# Substitutions in a minibinder against a STAS domain-containing protein

The target was a STAS domain-containing protein from Betaproteobacteria.

Target sequence: MINFNKSQWNLSGDLTIEKIPTIIELIKKQKTDKKTIIDFSKVTSIDTSTLSLIFELQREAKKNQSHFTFKNLPKNLNSLAKLYGVEDLISSLH

Starting binder sequence: QALSLFSEELREEGREFFRAFSRMLERAEDEEDLREVLRFASRFRRKVERRLSPEDVRILRRELSEYVEEKSILTEIYAIMNVVMTVVFGNQ

In silico complex, binder last:
């Protein structure tokens, strides 16, 4: 689930393939400030699509000349990024 | 073991593929670019399928069919990546 609170977007619960398409649709309808914090502190479940969401957010930020700061990335997401060899692509988000 | 060796080689290919995929997705500006990303992901999916049993191929394709029918090109791209990478690395 995602909660939009001005310049802070709070992700919670499952960020898995079953939920990611809905989250992306909600994000695309959202007006984006120049700087937005994406907070993962309440995320409880992830899979590969969670990394895809991060890359999509980075794509949207480039399109809109905006910036997302990613906070509280779950440790298992960092482990998955290492496993897939893309830790360096998300390291700037810490 | 020979099985262990095959798994690691495919995992190496998976890492290279996922890195290239993430950069292609990041650079995509229009629907044609996204179709190229989809073609790239589909090529790797077929490479992985050639290393799977027929039963595992059927499972993979069944899981993907749910998301293809949901109709956005981004959804299809993410579903392919999620299923294929999970198969290659043996994770959730």
């Amino acid at each position: 689930m995602i909660n939009f609170n001005k310049s802070q977007w709070n992700l919670s619960g499952d960020l898995t393939i079953e939920k990611i398409p809905t989250i992306i649709e909600l994000i695309k309808k959202q007006k984006t400030d120049k700087k937005t914090i994406i907070d993962f502190s309440k995320v409880t479940s992830i899979d590969t699509s969670t990394l895809s969401l991060i890359f999509e957010l980075q794509r949207e930020a480039k399109k809109n000349q905006s910036h997302f700061t990613f906070k509280n990335l779950p440790k298992n997401l960092n482990s998955l990024a290492k496993l897939y060899g893309v830790e360096d692509l998300i390291s700037s988000l810490h | 073991q020979a099985l262990s060796l095959f798994s690691e080689e495919l995992r190496e290919e998976g890492r290279e593929f996922f890195r290239a995929f993430s950069r292609m997705l990041e650079r995509a500006e229009d629907e044609e670019d996204l179709r190229e990303v989809l073609r790239f992901a589909s090529r790797f999916r077929r490479k992985v399928e050639r290393r799977l049993s027929p039963e595992d191929v059927r499972i993979l394709r069944r899981e993907l069919s749910e998301y293809v029918e949901e109709k956005s090109i981004l959804t299809e791209i993410y579903a392919i990546m999620n299923v294929v990478m999970t198969v290659v690395f043996g994770n959730q």

All structures and binding effects here were computed rather than measured, and may be mistaken.

## 1. Positions 18, 21, 67 and 78

The first mutant changed binder phenylalanine 18 to valine, phenylalanine 21 to tyrosine, tyrosine 67 to leucine and tyrosine 78 to glutamine. Phe18 had nestled among the target's Thr48, Leu51, Phe55, Tyr84 and Val86, and Phe21 had grazed its Ser52. Tyr67 had touched target Ile17, while Tyr78 had met target Ile24 and Ser52 and hydrogen-bonded to Glu56.

The set was predicted to be severely damaging, and no reliable bound structure emerged. Removing aromatic rings probably cost too much packing, though no single substitution could be blamed.

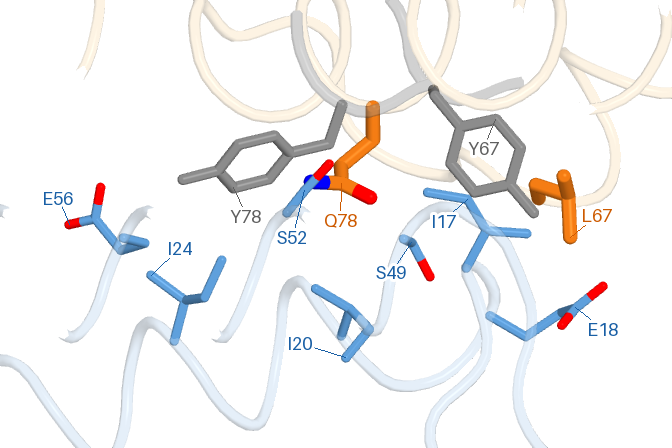
Tyrosine 78 to glutamine and tyrosine 67 to leucine, overlaid on the earlier pose, with old side chains gray, new ones orange and target residues, including Ile17, Ile24, Ser52 and Glu56, blue. The close-ups each come from a single predicted structure, whose polar contacts are dashed; a bond that most other predictions lack is treated as absent in the text.

## 2. Position 89

Changing phenylalanine 89 to valine, in binder helix 4, removed a ring that had rested against target Leu83 and Tyr84. This was predicted to be highly damaging, and the binder could not be placed with confidence. Valine was probably too short to reach that hydrophobic surface.

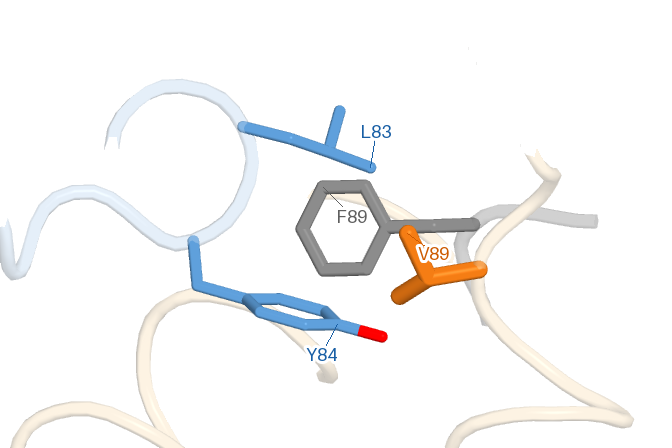
Phenylalanine 89 to valine, beside target Leu83 and Tyr84.

## 3. Position 25

In binder helix 1, leucine 25 to glycine deleted a side chain that had only brushed target Phe55 and Arg59. The substitution was predicted to be severely damaging, leaving no dependable pose. Such light contacts hardly explained the loss; flexible glycine may have destabilized the helix.

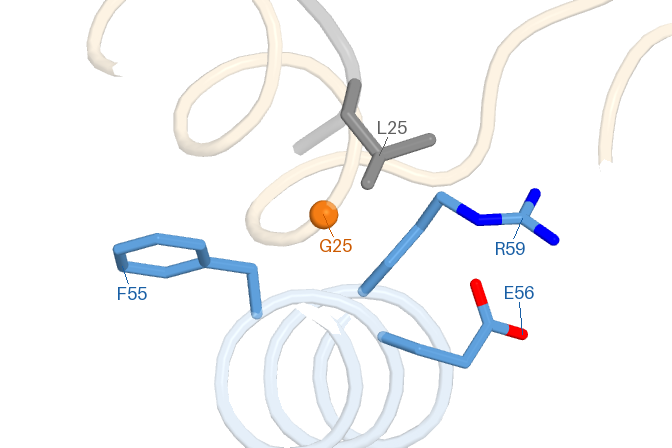
Leucine 25 to glycine, overlaid on the earlier pose near target Phe55, Glu56 and Arg59.

## 4. Position 22

Serine 22 to leucine replaced a small polar residue in helix 1 that had lain against target Phe55. Predicted to be strongly advantageous, this mutant displaced the starting design as the current lead.

Leu22 reached the target's Thr48, Leu51, Phe55, Tyr84 and Val86. The binder shifted, and its Phe18 gave up part of that patch. Binder Arg23 gained packing against target Val86, a hydrogen bond to the Gly85 backbone and a salt bridge with Asp88. Leucine probably buried this largely nonpolar surface better than serine could.

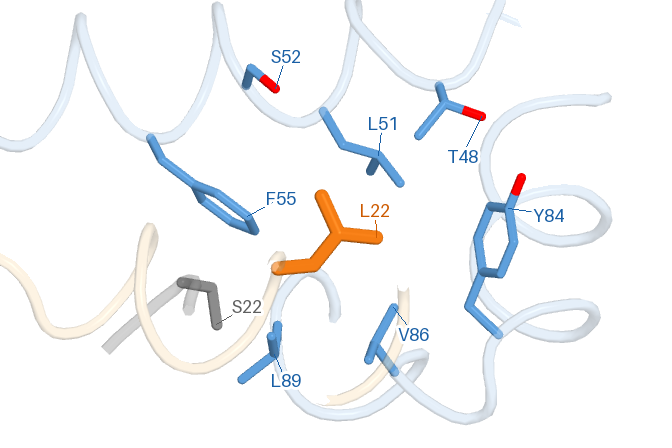
Serine 22 to leucine, with target Thr48, Leu51, Phe55, Tyr84 and Val86.

## 5. Position 18

Phenylalanine 18 to leucine altered a helix 1 residue that now touched target Thr48 and Tyr84. The change was predicted to be damaging. Leu18 kept only Tyr84, although the backbone of binder Ala28 gained a hydrogen bond to target Arg59. Hydrophobicity alone seemed insufficient here, with the ring's reach or flat shape also mattering.

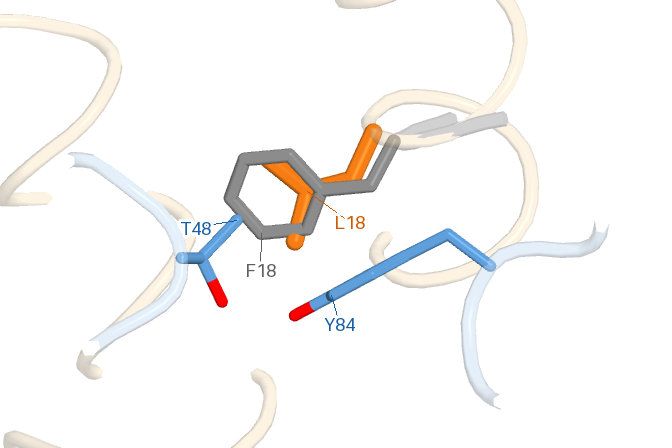
Phenylalanine 18 to leucine, beside target Thr48 and Tyr84.

## 6. Positions 26, 28 and 34

This mutant combined glutamate 26 to arginine in helix 1, alanine 28 to glycine in the following loop and leucine 34 to phenylalanine in helix 2. Glu26 had contacted target Phe55 and Leu89, while the other two had skimmed target Arg59.

Together they were predicted to be very damaging. Arg26 retained Phe55, and both Gly28 and Phe34 engaged Arg59, but the binder moved and its Leu22 lost target Thr48, Leu51 and Tyr84. The contacts did not single out a cause.

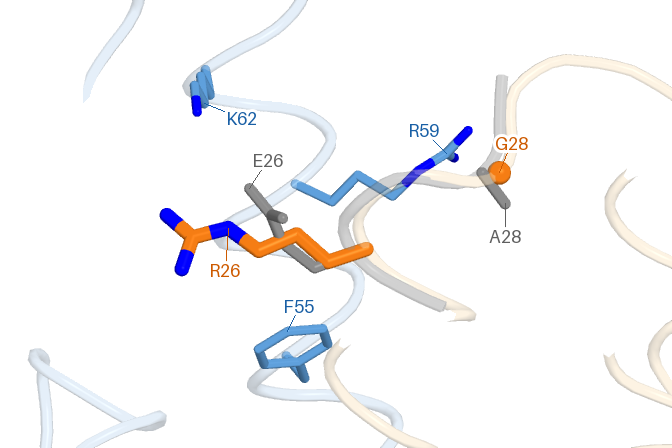
Glutamate 26 to arginine and alanine 28 to glycine near target Phe55, Arg59 and Lys62, with the old binder overlaid on the new pose.

## 7. Positions 18, 26 and 29

Next came phenylalanine 18 to isoleucine, glutamate 26 to arginine and glutamate 29 to tyrosine. On the target, Phe18 had touched Thr48 and Tyr84, Glu26 had touched Phe55 and Leu89, and loop residue Glu29 had formed a salt bridge with Lys62.

The combination was predicted to be damaging. Ile18 lost Thr48, Arg26 added a hydrogen bond to target Gln58, and Tyr29 lay against target Lys62 and Lys63. The new contacts may not have repaid the lost ring and salt bridge.

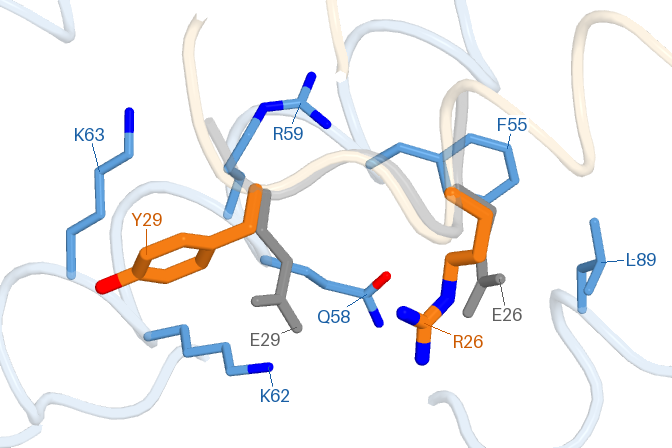
Glutamate 26 to arginine and glutamate 29 to tyrosine, with target Phe55, Gln58, Lys62 and Lys63.

## 8. Positions 4, 26 and 82

Serine 4 to valine accompanied glutamate 26 to leucine and asparagine 82 to tyrosine. Ser4 had made no lasting contact, Glu26 had met target Phe55 and Leu89, and Asn82, in helix 4, had touched target Ile17.

The mutant was predicted to be advantageous and became the current lead. Leu26 lay against target Phe55 and Gln58, and Tyr82 against Ile17 and Asp47. As the pose shifted, binder Phe18 regained target Leu51 and Val86, binder Leu22 ceded part of that patch, and binder Arg15 hydrogen-bonded to the backbone of target Leu83. Better overall seating may have helped, but no substitution could be credited alone.

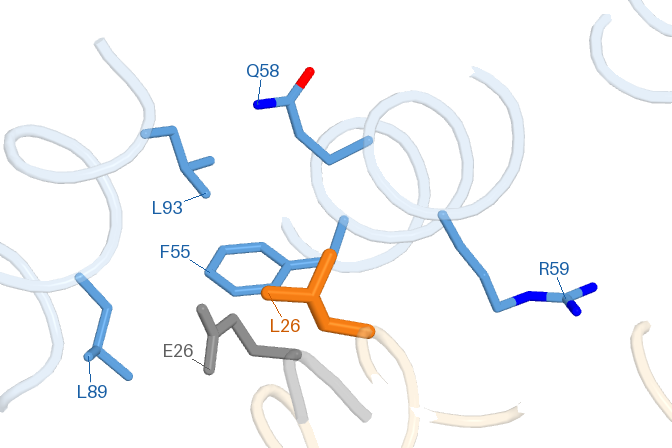
Glutamate 26 to leucine, with target Phe55, Gln58 and Leu89.

## 9. Positions 14, 57, 67 and 76

The substitutions were glycine 14 to alanine, valine 57 to arginine, tyrosine 67 to proline and glutamate 76 to glutamine. Only Tyr67, in helix 3, had steadily touched the target, at Ile17 and Glu18.

This set was predicted to be damaging. None of the new residues held a target contact. Proline removed the tyrosine's packing and, lacking a backbone amide hydrogen, may also have disturbed the helix.

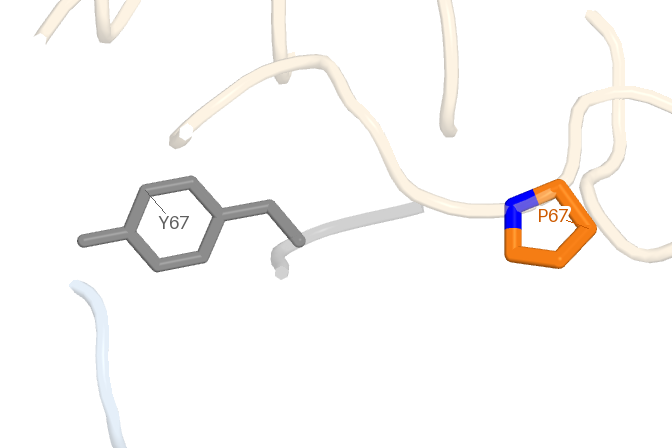
Tyrosine 67 to proline, with the old binder overlaid on the new pose.

## 10. Positions 74, 75, 78 and 82

Helix 4 received leucine 74 to valine, threonine 75 to valine, tyrosine 78 to isoleucine and tyrosine 82 to serine. Leu74 had grazed target Lys28, Glu56 and Arg59, and Thr75 had grazed Pro21. Tyr78 had contacted target Ile20, Ile24 and Ser52 and hydrogen-bonded to Glu56, while Tyr82 had met target Ile17 and Asp47.

The result was predicted to be advantageous, and all four substitutions entered the current lead. On the target, Val74 touched Glu56, Val75 touched Pro21, Ile78 met Ile20, Ser49 and Ser52, and Ser82 met Thr48 and Ser49. Less bulk may have let the helix settle more snugly, outweighing the lost hydrogen bond.

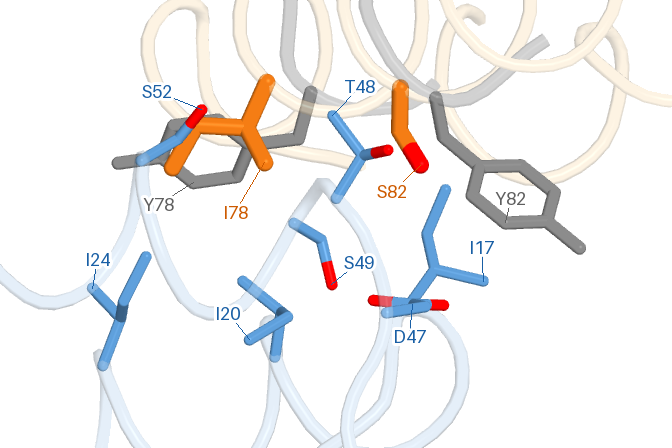
Tyrosine 78 to isoleucine and tyrosine 82 to serine, with target Ile20, Thr48, Ser49 and Ser52.

## 11. Position 2

Alanine 2 to leucine enlarged a residue near the binder's amino terminus that had no stable target contact. It was predicted to be tolerated, leaving the current lead unchanged. Leu2 found no partner either, which probably explained the neutral result.

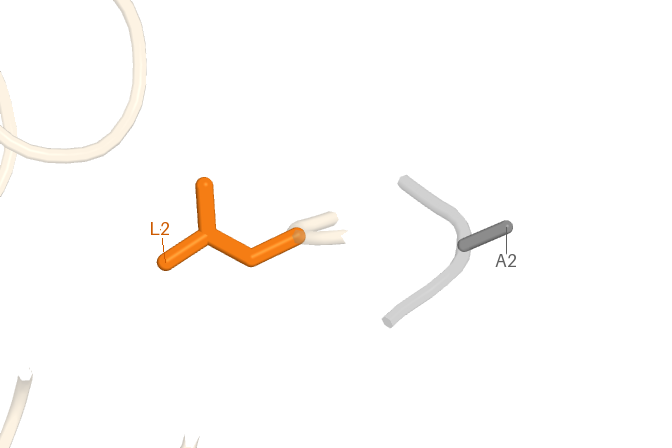
Alanine 2 to leucine, with the old binder overlaid on the new pose.

## 12. Position 92

At the opposite end, glutamine 92 to aspartate replaced a residue that had brushed target Ile46, Asp47, Thr48 and Leu80. The substitution was predicted to be tolerated but brought no gain and was not kept. Asp92 grazed only Asp47, and binder Met85 lost target Thr48. These contacts apparently contributed little.

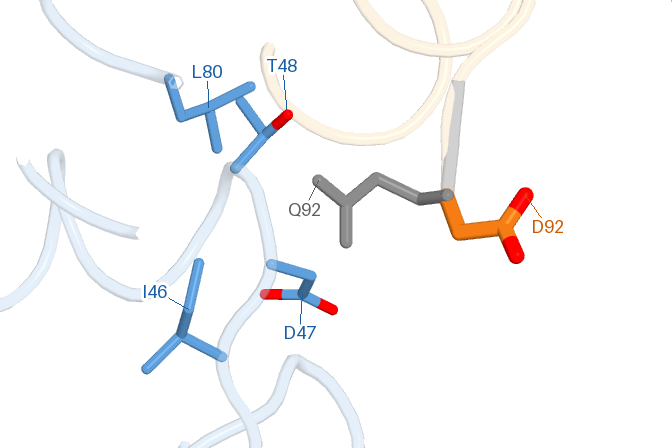
Glutamine 92 to aspartate, near target Ile46, Asp47, Thr48 and Leu80.

## 13. Positions 5, 26 and 39

This mutant carried leucine 5 to valine, leucine 26 to glutamate and arginine 39 to glutamate. Only Leu26 had held target contacts, with Phe55 and Gln58.

The changes were predicted to be tolerated, and the current lead stood. Glu26 kept both contacts and added a salt bridge with target Lys62, while binder Ala28 lost its backbone hydrogen bond to target Arg59. Gains and losses may have cancelled.

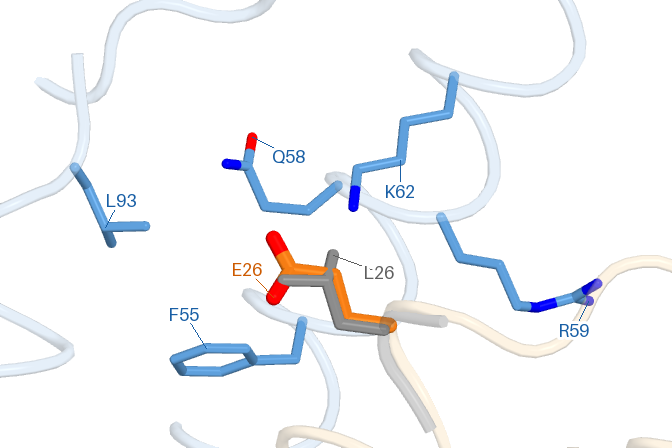
Leucine 26 to glutamate, with target Phe55, Gln58 and Lys62.

## 14. Positions 18, 19, 23 and 28

Phenylalanine 18 to glutamine was joined by arginine 19 to alanine, arginine 23 to leucine and alanine 28 to leucine. Phe18 had covered target Thr48, Leu51, Tyr84 and Val86. Arg19 had touched target Val86 and Leu89, hydrogen-bonded to the Gly85 backbone and paired with Asp88. Arg23 had touched target Leu89, and the Ala28 backbone had bonded to target Arg59.

The mutant was predicted to be severely damaging and yielded no trustworthy complex. Losing both the hydrophobic ring and Arg19's polar network was a plausible cause.

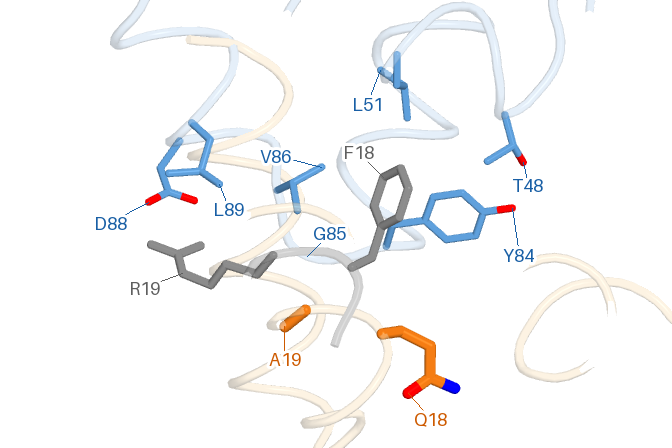
Phenylalanine 18 to glutamine and arginine 19 to alanine, overlaid on the earlier pose near target Leu51, Tyr84, Gly85, Val86 and Asp88.

## 15. Position 23

Arginine 23 to leucine was then made alone, at a helix 1 site touching target Leu89. It was predicted to be tolerated, with no real change, and was not carried forward. Leu23 kept that contact, suggesting that the charge was dispensable and that the previous mutant's damage arose mainly from its other substitutions.

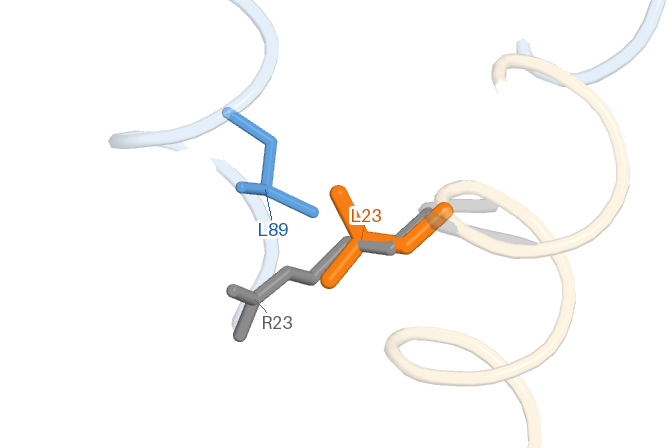
Arginine 23 to leucine, beside target Leu89.

## 16. Positions 15, 25 and 79

Arginine 15 to aspartate came with leucine 25 to phenylalanine and alanine 79 to isoleucine. Arg15 had lain against target Tyr84 and hydrogen-bonded to the Leu83 backbone. Leu25 had touched target Glu56, and Ala79 had skimmed target Ile17.

The predicted effect was highly damaging. Phe25 met target Phe55, Glu56 and Arg59, and Ile79 met Ile17 and Pro21, but Asp15 scarcely reached Tyr84, and binder Phe18 and Arg19 lost some packing. Aspartate's short side chain cannot donate arginine's hydrogen bond, which may have loosened helix 1, although the added bulk elsewhere could also have hurt.

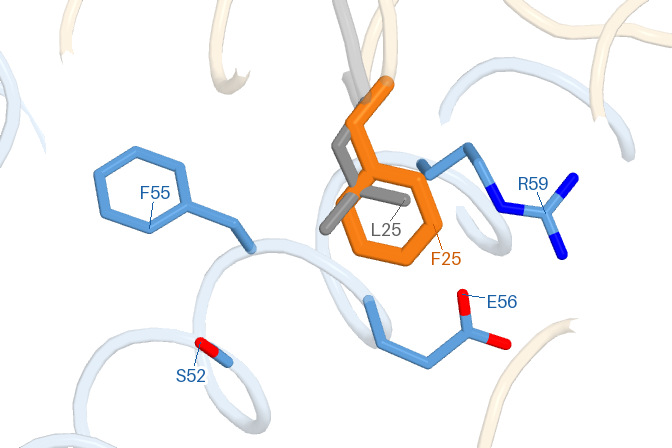
Leucine 25 to phenylalanine, with target Ser52, Phe55, Glu56 and Arg59.

## 17. Positions 21, 74, 82 and 92

This mutant combined phenylalanine 21 to tyrosine, valine 74 to threonine, serine 82 to alanine and glutamine 92 to glutamate. On the target, Phe21 had touched Ser52, Val74 had touched Glu56, and Ser82 had met Thr48 and Ser49; Gln92 had made only glancing contacts.

The set was predicted to be tolerated without improving on the current lead. Tyr21 hydrogen-bonded to Ser52, Thr74 and Ala82 preserved their predecessors' contacts, and Glu92 had no steady partner. Similar side-chain sizes probably maintained the fit.

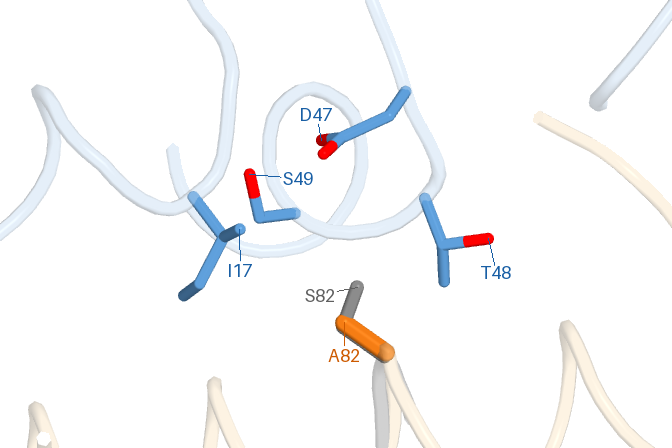
Serine 82 to alanine, near target Ile17, Asp47, Thr48 and Ser49.

## 18. Position 26

Leucine 26 to phenylalanine enlarged the residue lying against target Phe55 and Gln58. It was predicted to be severely damaging. Phe26 touched target Phe55 and Leu89, and despite some gains elsewhere, binder Arg15 lost its bond to target Leu83 and binder Phe18 lost target Leu51 and Val86. The rigid ring may have disturbed packing farther along helix 1.

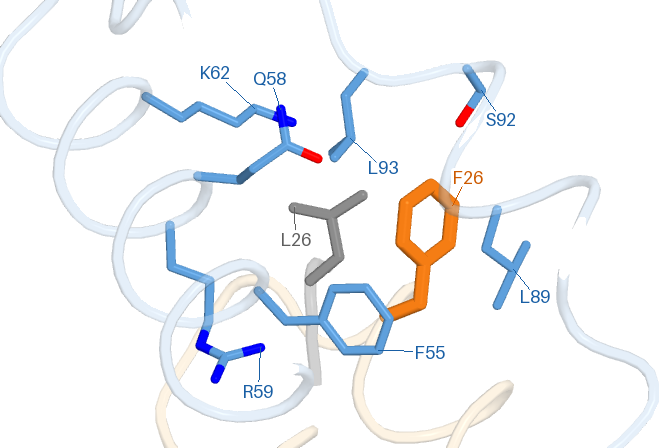
Leucine 26 to phenylalanine, with target Phe55, Gln58 and Leu89.

## The best design and what the predictions favored

Mutant 10 was the best overall, with a confidently modelled interface and a large predicted advantage over the start. It had accumulated Val4, Leu22, Leu26, Val74, Val75, Ile78 and Ser82.

Final binder sequence: QALVLFSEELREEGREFFRAFLRMLLRAEDEEDLREVLRFASRFRRKVERRLSPEDVRILRRELSEYVEEKSIVVEIIAIMSVVMTVVFGNQ

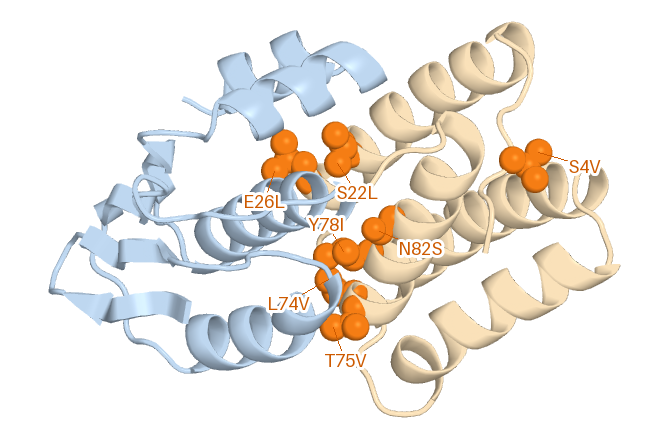
The final complex, with the target pale blue, the binder pale orange and side chains that differ from the start as orange spheres.

The predictions favored hydrophobic coverage of the target's Leu51, Phe55, Leu83, Tyr84 and Val86. Single substitutions supported binder Phe18, Leu22 and Phe89 in that role. Evidence from combined substitutions also favored keeping binder Arg15 and Arg19, which bonded to the target backbone, with Arg19 also pairing with target Asp88, and keeping binder Tyr67 against target Ile17 and Pro21.

On binder helix 4, compact side chains were favored as a group: valine or threonine at 74, valine at 75, isoleucine at 78 and serine or alanine at 82. Position 26 accepted leucine or glutamate, position 23 accepted arginine or leucine, and the chain ends seemed to matter little. The predictions argued against shrinking the rings at 18 or 89, glycine at 25 and phenylalanine at 26, and less directly against aspartate at 15, arginine at 26 and proline at 67.